# Tuning a minibinder against phosphocarrier protein HPr

The binder covers a mostly helical patch on phosphocarrier protein HPr from Bacillota, where leucine, isoleucine and methionine side chains lie alongside serines and a lysine. Everything said here about structures and binding outcomes comes from computational prediction rather than measurement.

Target sequence: MIEKKFVLETEEGLHARPASMLAKATMKYKCNIKLYKGSDKTNVYQPKSILSLMSVGAGKGELLTFVTDGDDEGEAMASIAGLFTSNFKG

The starting minibinder, 70 residues long: SEEEFYELIDEFIELFKEFEEASEEERKELRARMEKILAILIRMNKEDPGPKDPEAMKELTNTIQKFGEY

Here is the predicted structure of the unmutated complex.
């Protein structure tokens, strides 16, 4: 199990383009993947689901927490981190 | 209903095919319609978060990605 936090820096927040990139990247992995807004674990989001991601309502500057848990958890987290490092620039 | 959910996905995808070929003026109305459908899909998924057909969701995700580039 790996837990990491990232700051969302896209101007549009977690809207169609960044959300679709996250969904496509995370769909490749078999591990369990969860998303929370900041440290608030009341609502659990599913990064493999584009509709779940678009329901988060996250804006620029918001802290997002990802948890990967499974055999390919390291590769999944590396892919997520890469998207945030590149600020979702293709 | 589940039937309505997948019908809306199909409509979104078909509207995007029209959107790709449309003029900038035509795209304004198509975008509004597509965004309304997407909002409904988001709400329906939140109300019924169980597993969805993987192929439909893959096609929807690919279409949303392309739409988001415009």
């Amino acid at each position: 199990m790996i837990e990491k936090k990232f700051v969302l820096e896209t101007e549009e927040g977690l809207h169609a383009r960044p959300a679709s990139m996250l969904a496509k990247a995370t769909m490749k992995y078999k591990c369990n993947i969860k998303l929370y807004k900041g440290s608030d674990k009341t609502n659990v989001y599913q990064p493999k689901s584009i509709l779940s991601l678009m329901s988060v309502g996250a804006g620029k500057g918001e802290l997002l927490t990802f948890v990967t848990d499974g055999d390919d958890e390291g590769e999944a987290m590396a892919s997520i981190a890469g998207l945030f490092t590149s600020n979702f620039k293709g | 209903s589940e039937e309505e959910f997948y019908e809306l996905i199909d409509e979104f995808i078909e509207l995007f095919k029209e959107f790709e070929e449309a003029s900038e003026e035509e795209r304004k109305e198509l975008r509004a319609r597509m965004e309304k459908i997407l909002a409904i899909l988001i709400r329906m998924n939140k109300e019924d978060p169980g597993p969805k057909d993987p192929e439909a969701m893959k096609e929807l995700t690919n279409t949303i990605q392309k739409f988001g580039e415009y």

At the outset, binder residues F5, L41, N45, M57 and L60 gather around target L51, while the binder's third helix runs across target A16, S20, K24, M27 and I50. Each design makes one change to the baseline, the best sequence so far.

Design 1. Will the target be bound less tightly after I64→V? Result: No, the prediction is tighter binding. On binder helix 3, isoleucine touches target A16, I50 and M54, and the shorter valine keeps A16 and I50. Binder L60 now reaches target I50, while binder L38 loses target M54. Trimming the side chain may let the helix settle more comfortably. V64 joins the baseline.

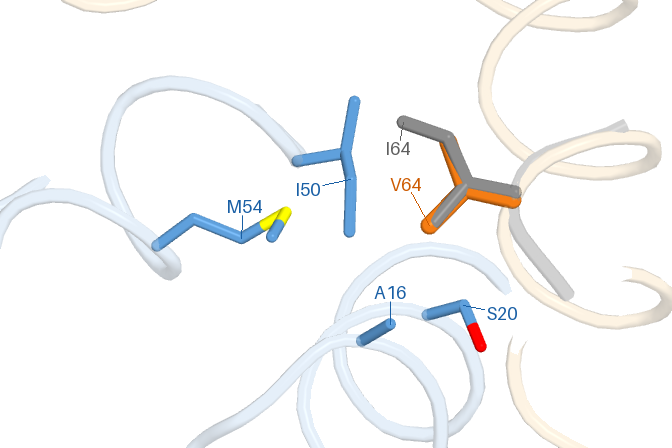
I64→V, with the old side chain in gray, the new one in orange, and target A16, S20, I50 and M54 in blue. Throughout, dashed lines are the polar contacts of just the one model drawn; the text counts only contacts that most of the models share.

Design 2. Does E3→K reduce the binder's affinity for the target? Result: No, predicted affinity stays about as it is. The charge reverses on helix 1, but neither side chain makes steady contact with HPr. The baseline keeps E3.

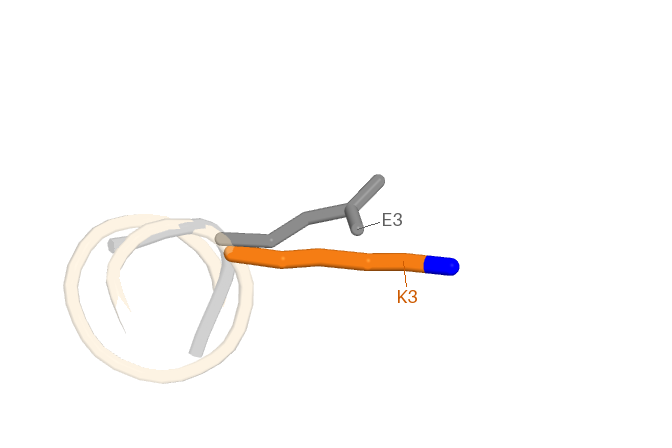
E3→K, with no target residue close enough to draw.

Design 3. Would F67→L make the binder better? Result: Probably not; it looks unchanged in the prediction. Although helix 3 supplies much of the interface, neither phenylalanine nor leucine consistently touches the target from this position. F67 stays.

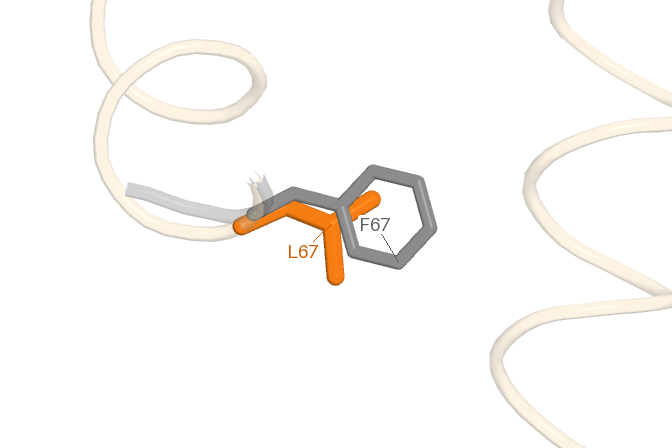
F67→L, with no target residue in drawing range.

Design 4. Is the M57→Q variant a stronger binder than the baseline? Result: No, it is predicted to be weaker. Methionine on helix 3 rests against target L51. Glutamine instead touches and hydrogen-bonds to target S49, and binder I42 also loses contact with L51. The polar bond apparently does not repay the lost hydrophobic packing, so M57 remains.

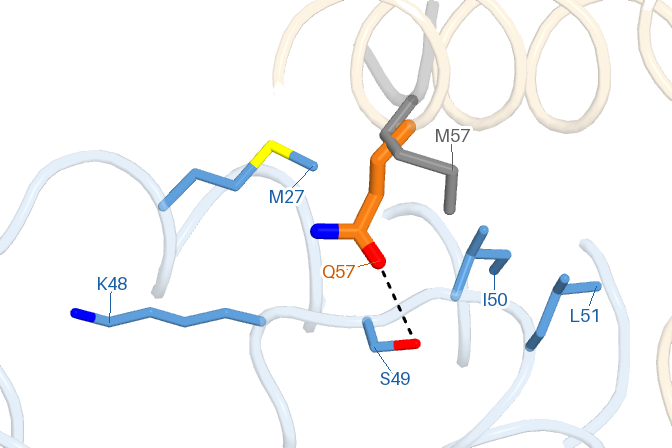
M57→Q among target M27, K48, S49, I50 and L51.

Design 5. What is the predicted binding consequence of K36→E? Result: None. This helix 2 position has no lasting target contact with either charge, which probably explains the similar outcome. The baseline keeps K36.

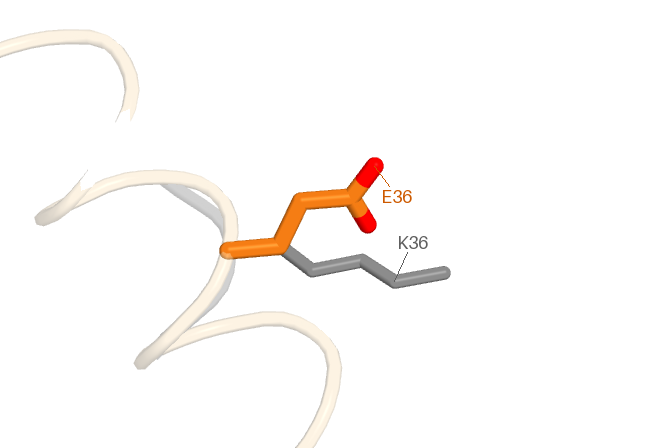
K36→E, with no target residue near enough to appear.

Design 6. Is Q65→R predicted to strengthen or weaken binding? Result: It is predicted to weaken it. Glutamine on helix 3 lies against target S20 and K24 and hydrogen-bonds to the lysine. Arginine keeps the S20 contact but loses the bond and puts its positive charge near that of K24. The lost bond and the repulsion are both plausible costs. Q65 stays.

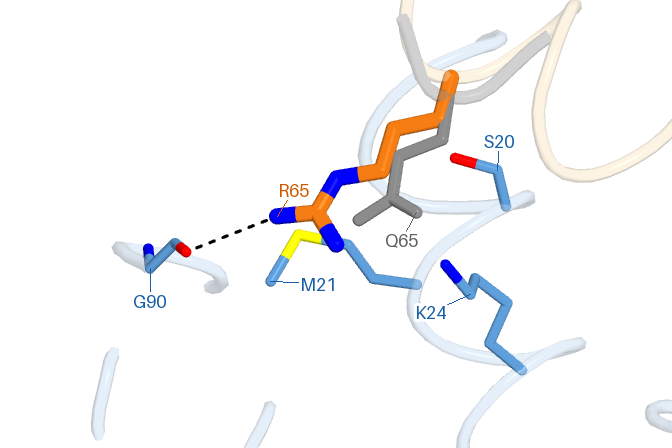
Q65→R beside target S20, M21, K24 and G90.

Design 7. Will HPr be held less tightly after G68→A? Result: No, more tightly, according to the prediction. Glycine, near the end of helix 3, only grazes target A16 and R17, whereas alanine sits against both. Its methyl group likely fills a small gap, and alanine's greater preference for helices may also help. A68 joins V64 in the baseline.

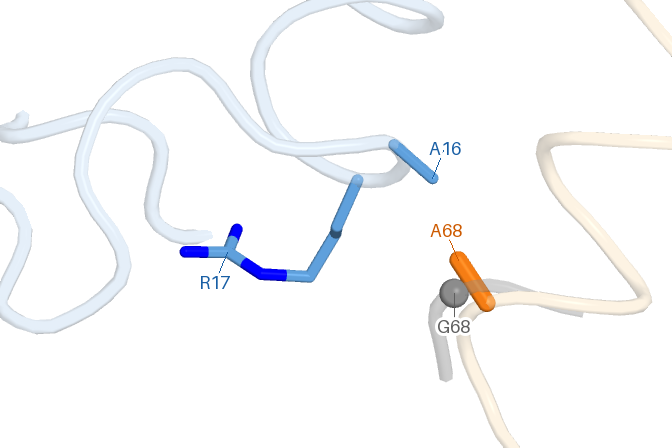
G68→A next to target A16 and R17.

Design 8. Does Q65→E reduce affinity for the target? Result: No, computed affinity is about the same. In the current baseline, glutamine touches target S20 and hydrogen-bonds to target K24. Glutamate touches both and forms a salt bridge with the lysine. The cost of drawing a charged group partly out of water may offset that attraction. Q65 is retained.

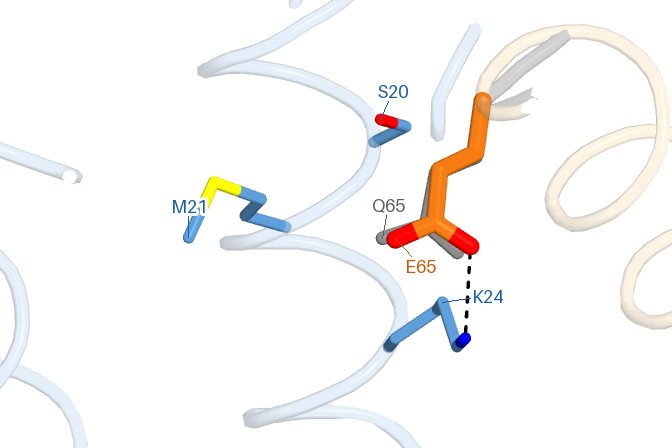
Q65→E with target S20, M21 and K24.

Design 9. Would P49→L improve the binder? Result: Probably not; its predicted binding looks far worse. Proline sits in a binder loop without steady target contact, yet the leucine variant cannot be placed reliably on HPr. Contacts do not explain this, though proline's rigid backbone may help the loop position the helices. P49 stays.

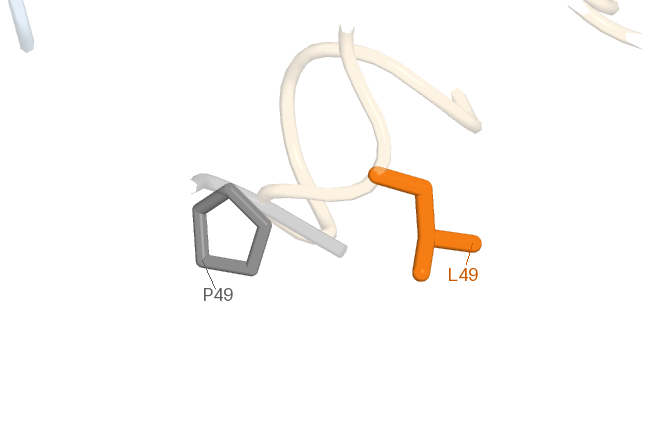
P49→L, with the variant laid onto the earlier design's pose and no target residue close enough to draw.

Design 10. Does the L41→F variant bind more strongly than the baseline? Result: No, it is predicted to be far weaker. Both side chains reach target L51 from helix 2, but with phenylalanine present, neighboring binder I42 loses its own L51 contact. The bulky ring may disturb a closely fitted cluster. The baseline keeps L41.

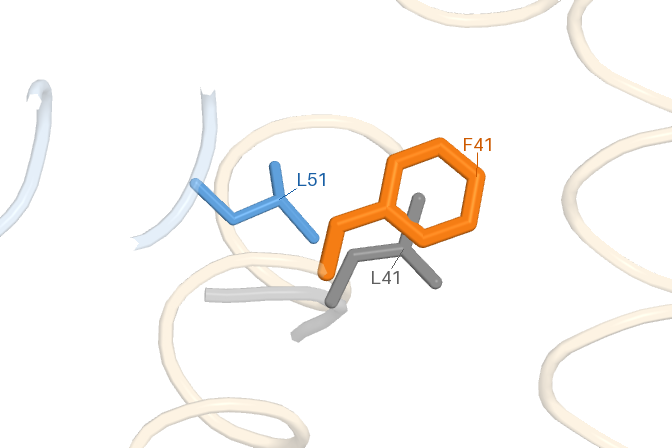
L41→F against target L51.

Design 11. Which word sums up the predicted effect of N45→L on binding? Result: Decline, and a large one. Asparagine on helix 2 touches target L51, whereas leucine has no steady partner and the binder shifts position. Binder F5, L41 and M57 all lose L51. New contacts link binder K46 to target S55 and binder V64 to L51, and binder Q65 hydrogen-bonds to the backbone of target S20. These seem a poor exchange for the original cluster, so N45 remains.

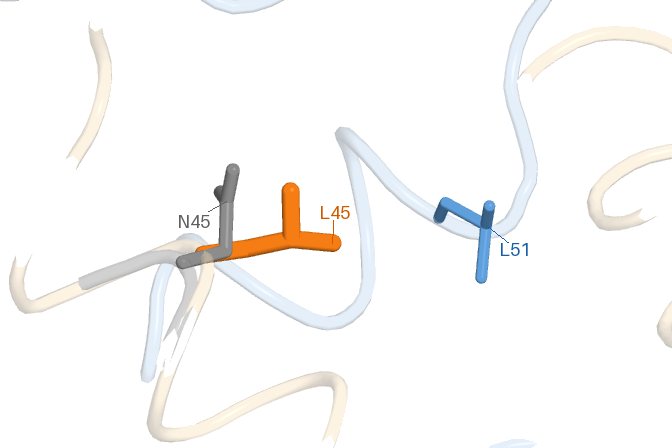
N45→L near target L51, with the old binder laid onto the new pose.

Design 12. Is A56→K expected to strengthen or weaken binding? Result: Neither; predicted binding stays about the same. This helix 3 position adjoins binder M57, but neither alanine nor the longer lysine steadily engages HPr. A56 stays.

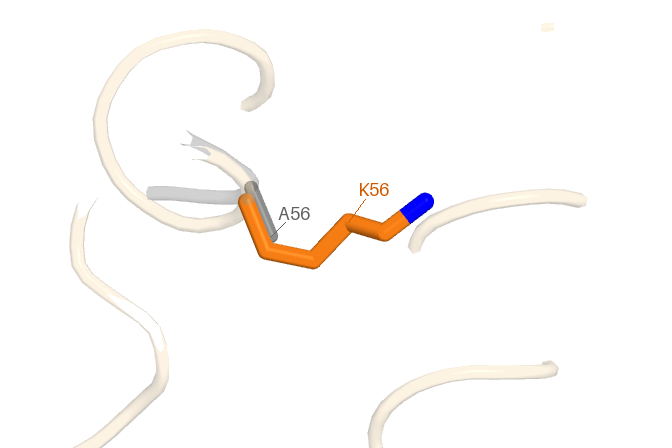
A56→K, with no target residue within drawing distance.

Design 13. Will the target be bound less tightly after I42→V? Result: No, about equally tightly in the model. Valine preserves the contacts that isoleucine makes from helix 2 with target L51, M54 and S55, suggesting that the extra carbon is dispensable. With no clear gain, the baseline keeps I42.

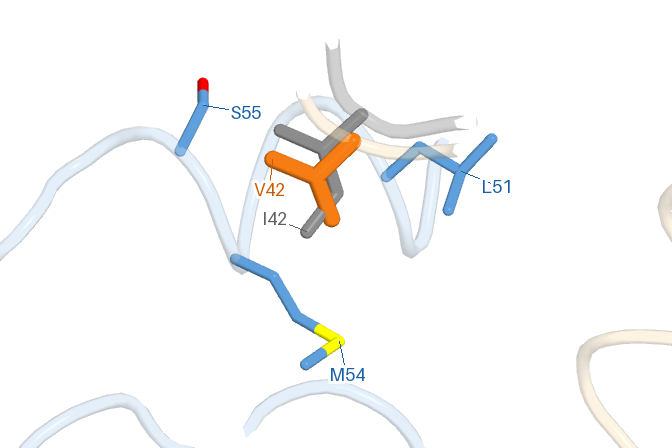
I42→V facing target L51, M54 and S55.

Design 14. Does T61→I reduce the binder's affinity? Result: Yes, predicted affinity falls sharply. Threonine on helix 3 nestles against target K24, M27 and I50. Isoleucine keeps M27 and I50 but trades K24 for target A23. Both residues branch close to the backbone, so the added bulk or the missing hydroxyl may be responsible. T61 stays.

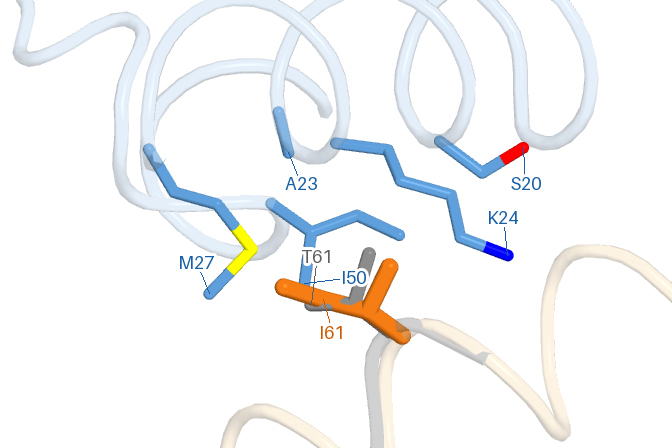
T61→I among target S20, A23, K24, M27 and I50.

Design 15. Would T61→N make the binder better? Result: Probably not; the prediction is far worse. Asparagine retains target M27 and I50 and hydrogen-bonds to the backbone of target K48 and I50, but gives up target K24. Binder Q65 also loses its bond to K24, and binder I42 parts from target L51. Since both a hydrophobic and a polar replacement fare badly, threonine's compact shape seems to matter. The baseline is unchanged.

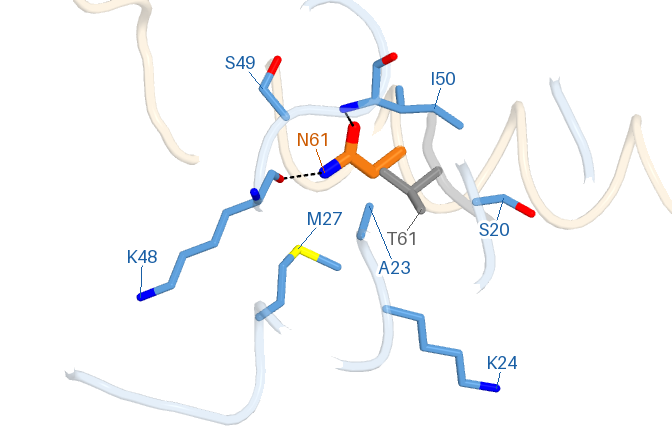
T61→N with nearby target residues including K24, M27, K48 and I50.

Design 16. Is the I42→W variant a stronger binder than the baseline? Result: No, it is expected to be far weaker. Isoleucine fits against target L51, M54 and S55, while tryptophan yields no dependable binding arrangement whose contacts could be compared. Given that valine is tolerated, the large ring system probably lacks room. I42 stays.

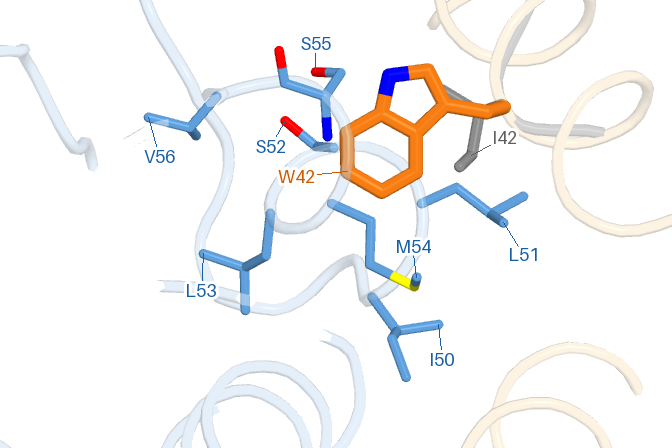
I42→W, with the variant laid onto the earlier design's pose beside target residues I50 through V56.

The best design overall is design 7, which carries I64→V and G68→A. Its predicted binding is far better than that of the starting sequence, and its interface is modelled with confidence.

Final sequence: SEEEFYELIDEFIELFKEFEEASEEERKELRARMEKILAILIRMNKEDPGPKDPEAMKELTNTVQKFAEY

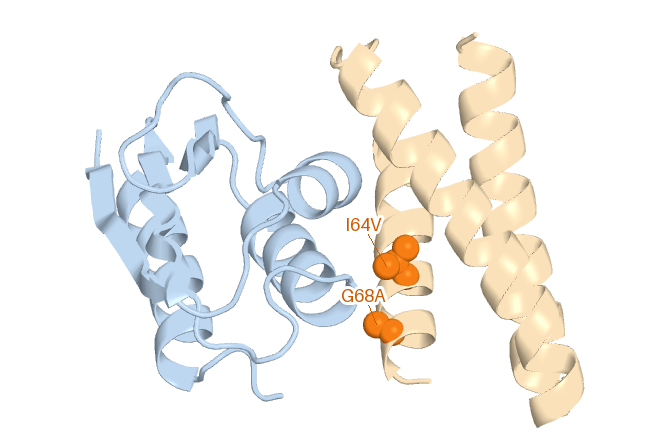
The whole final complex, with the target in pale blue, the binder in pale orange, and the side chains from I64→V and G68→A as orange spheres.

For this face of HPr, the predictions favor a snug, mostly hydrophobic cup around target L51, built from binder F5, L41, I42, N45, M57 and L60. They prefer leucine at 41, isoleucine or valine at 42, and methionine at 57. At 45, polar asparagine does far better than leucine, even beside a hydrophobic partner.

Along binder helix 3, they favor compact side chains: threonine at 61 against target K24, M27 and I50, valine at 64 against target A16 and I50, and alanine at 68 against target A16 and R17. Target K24 takes hydrogen-bond partners from binder N62 and Q65, with glutamate serving about as well at 65.

The predictions argue against aromatic bulk at binder positions 41 and 42, glutamine at 57, larger residues at 61, a positive charge at 65, and replacing the loop proline at 49. An added hydrogen bond or salt bridge does not by itself improve computed binding here; the gains come from adjusting side chains by a single carbon.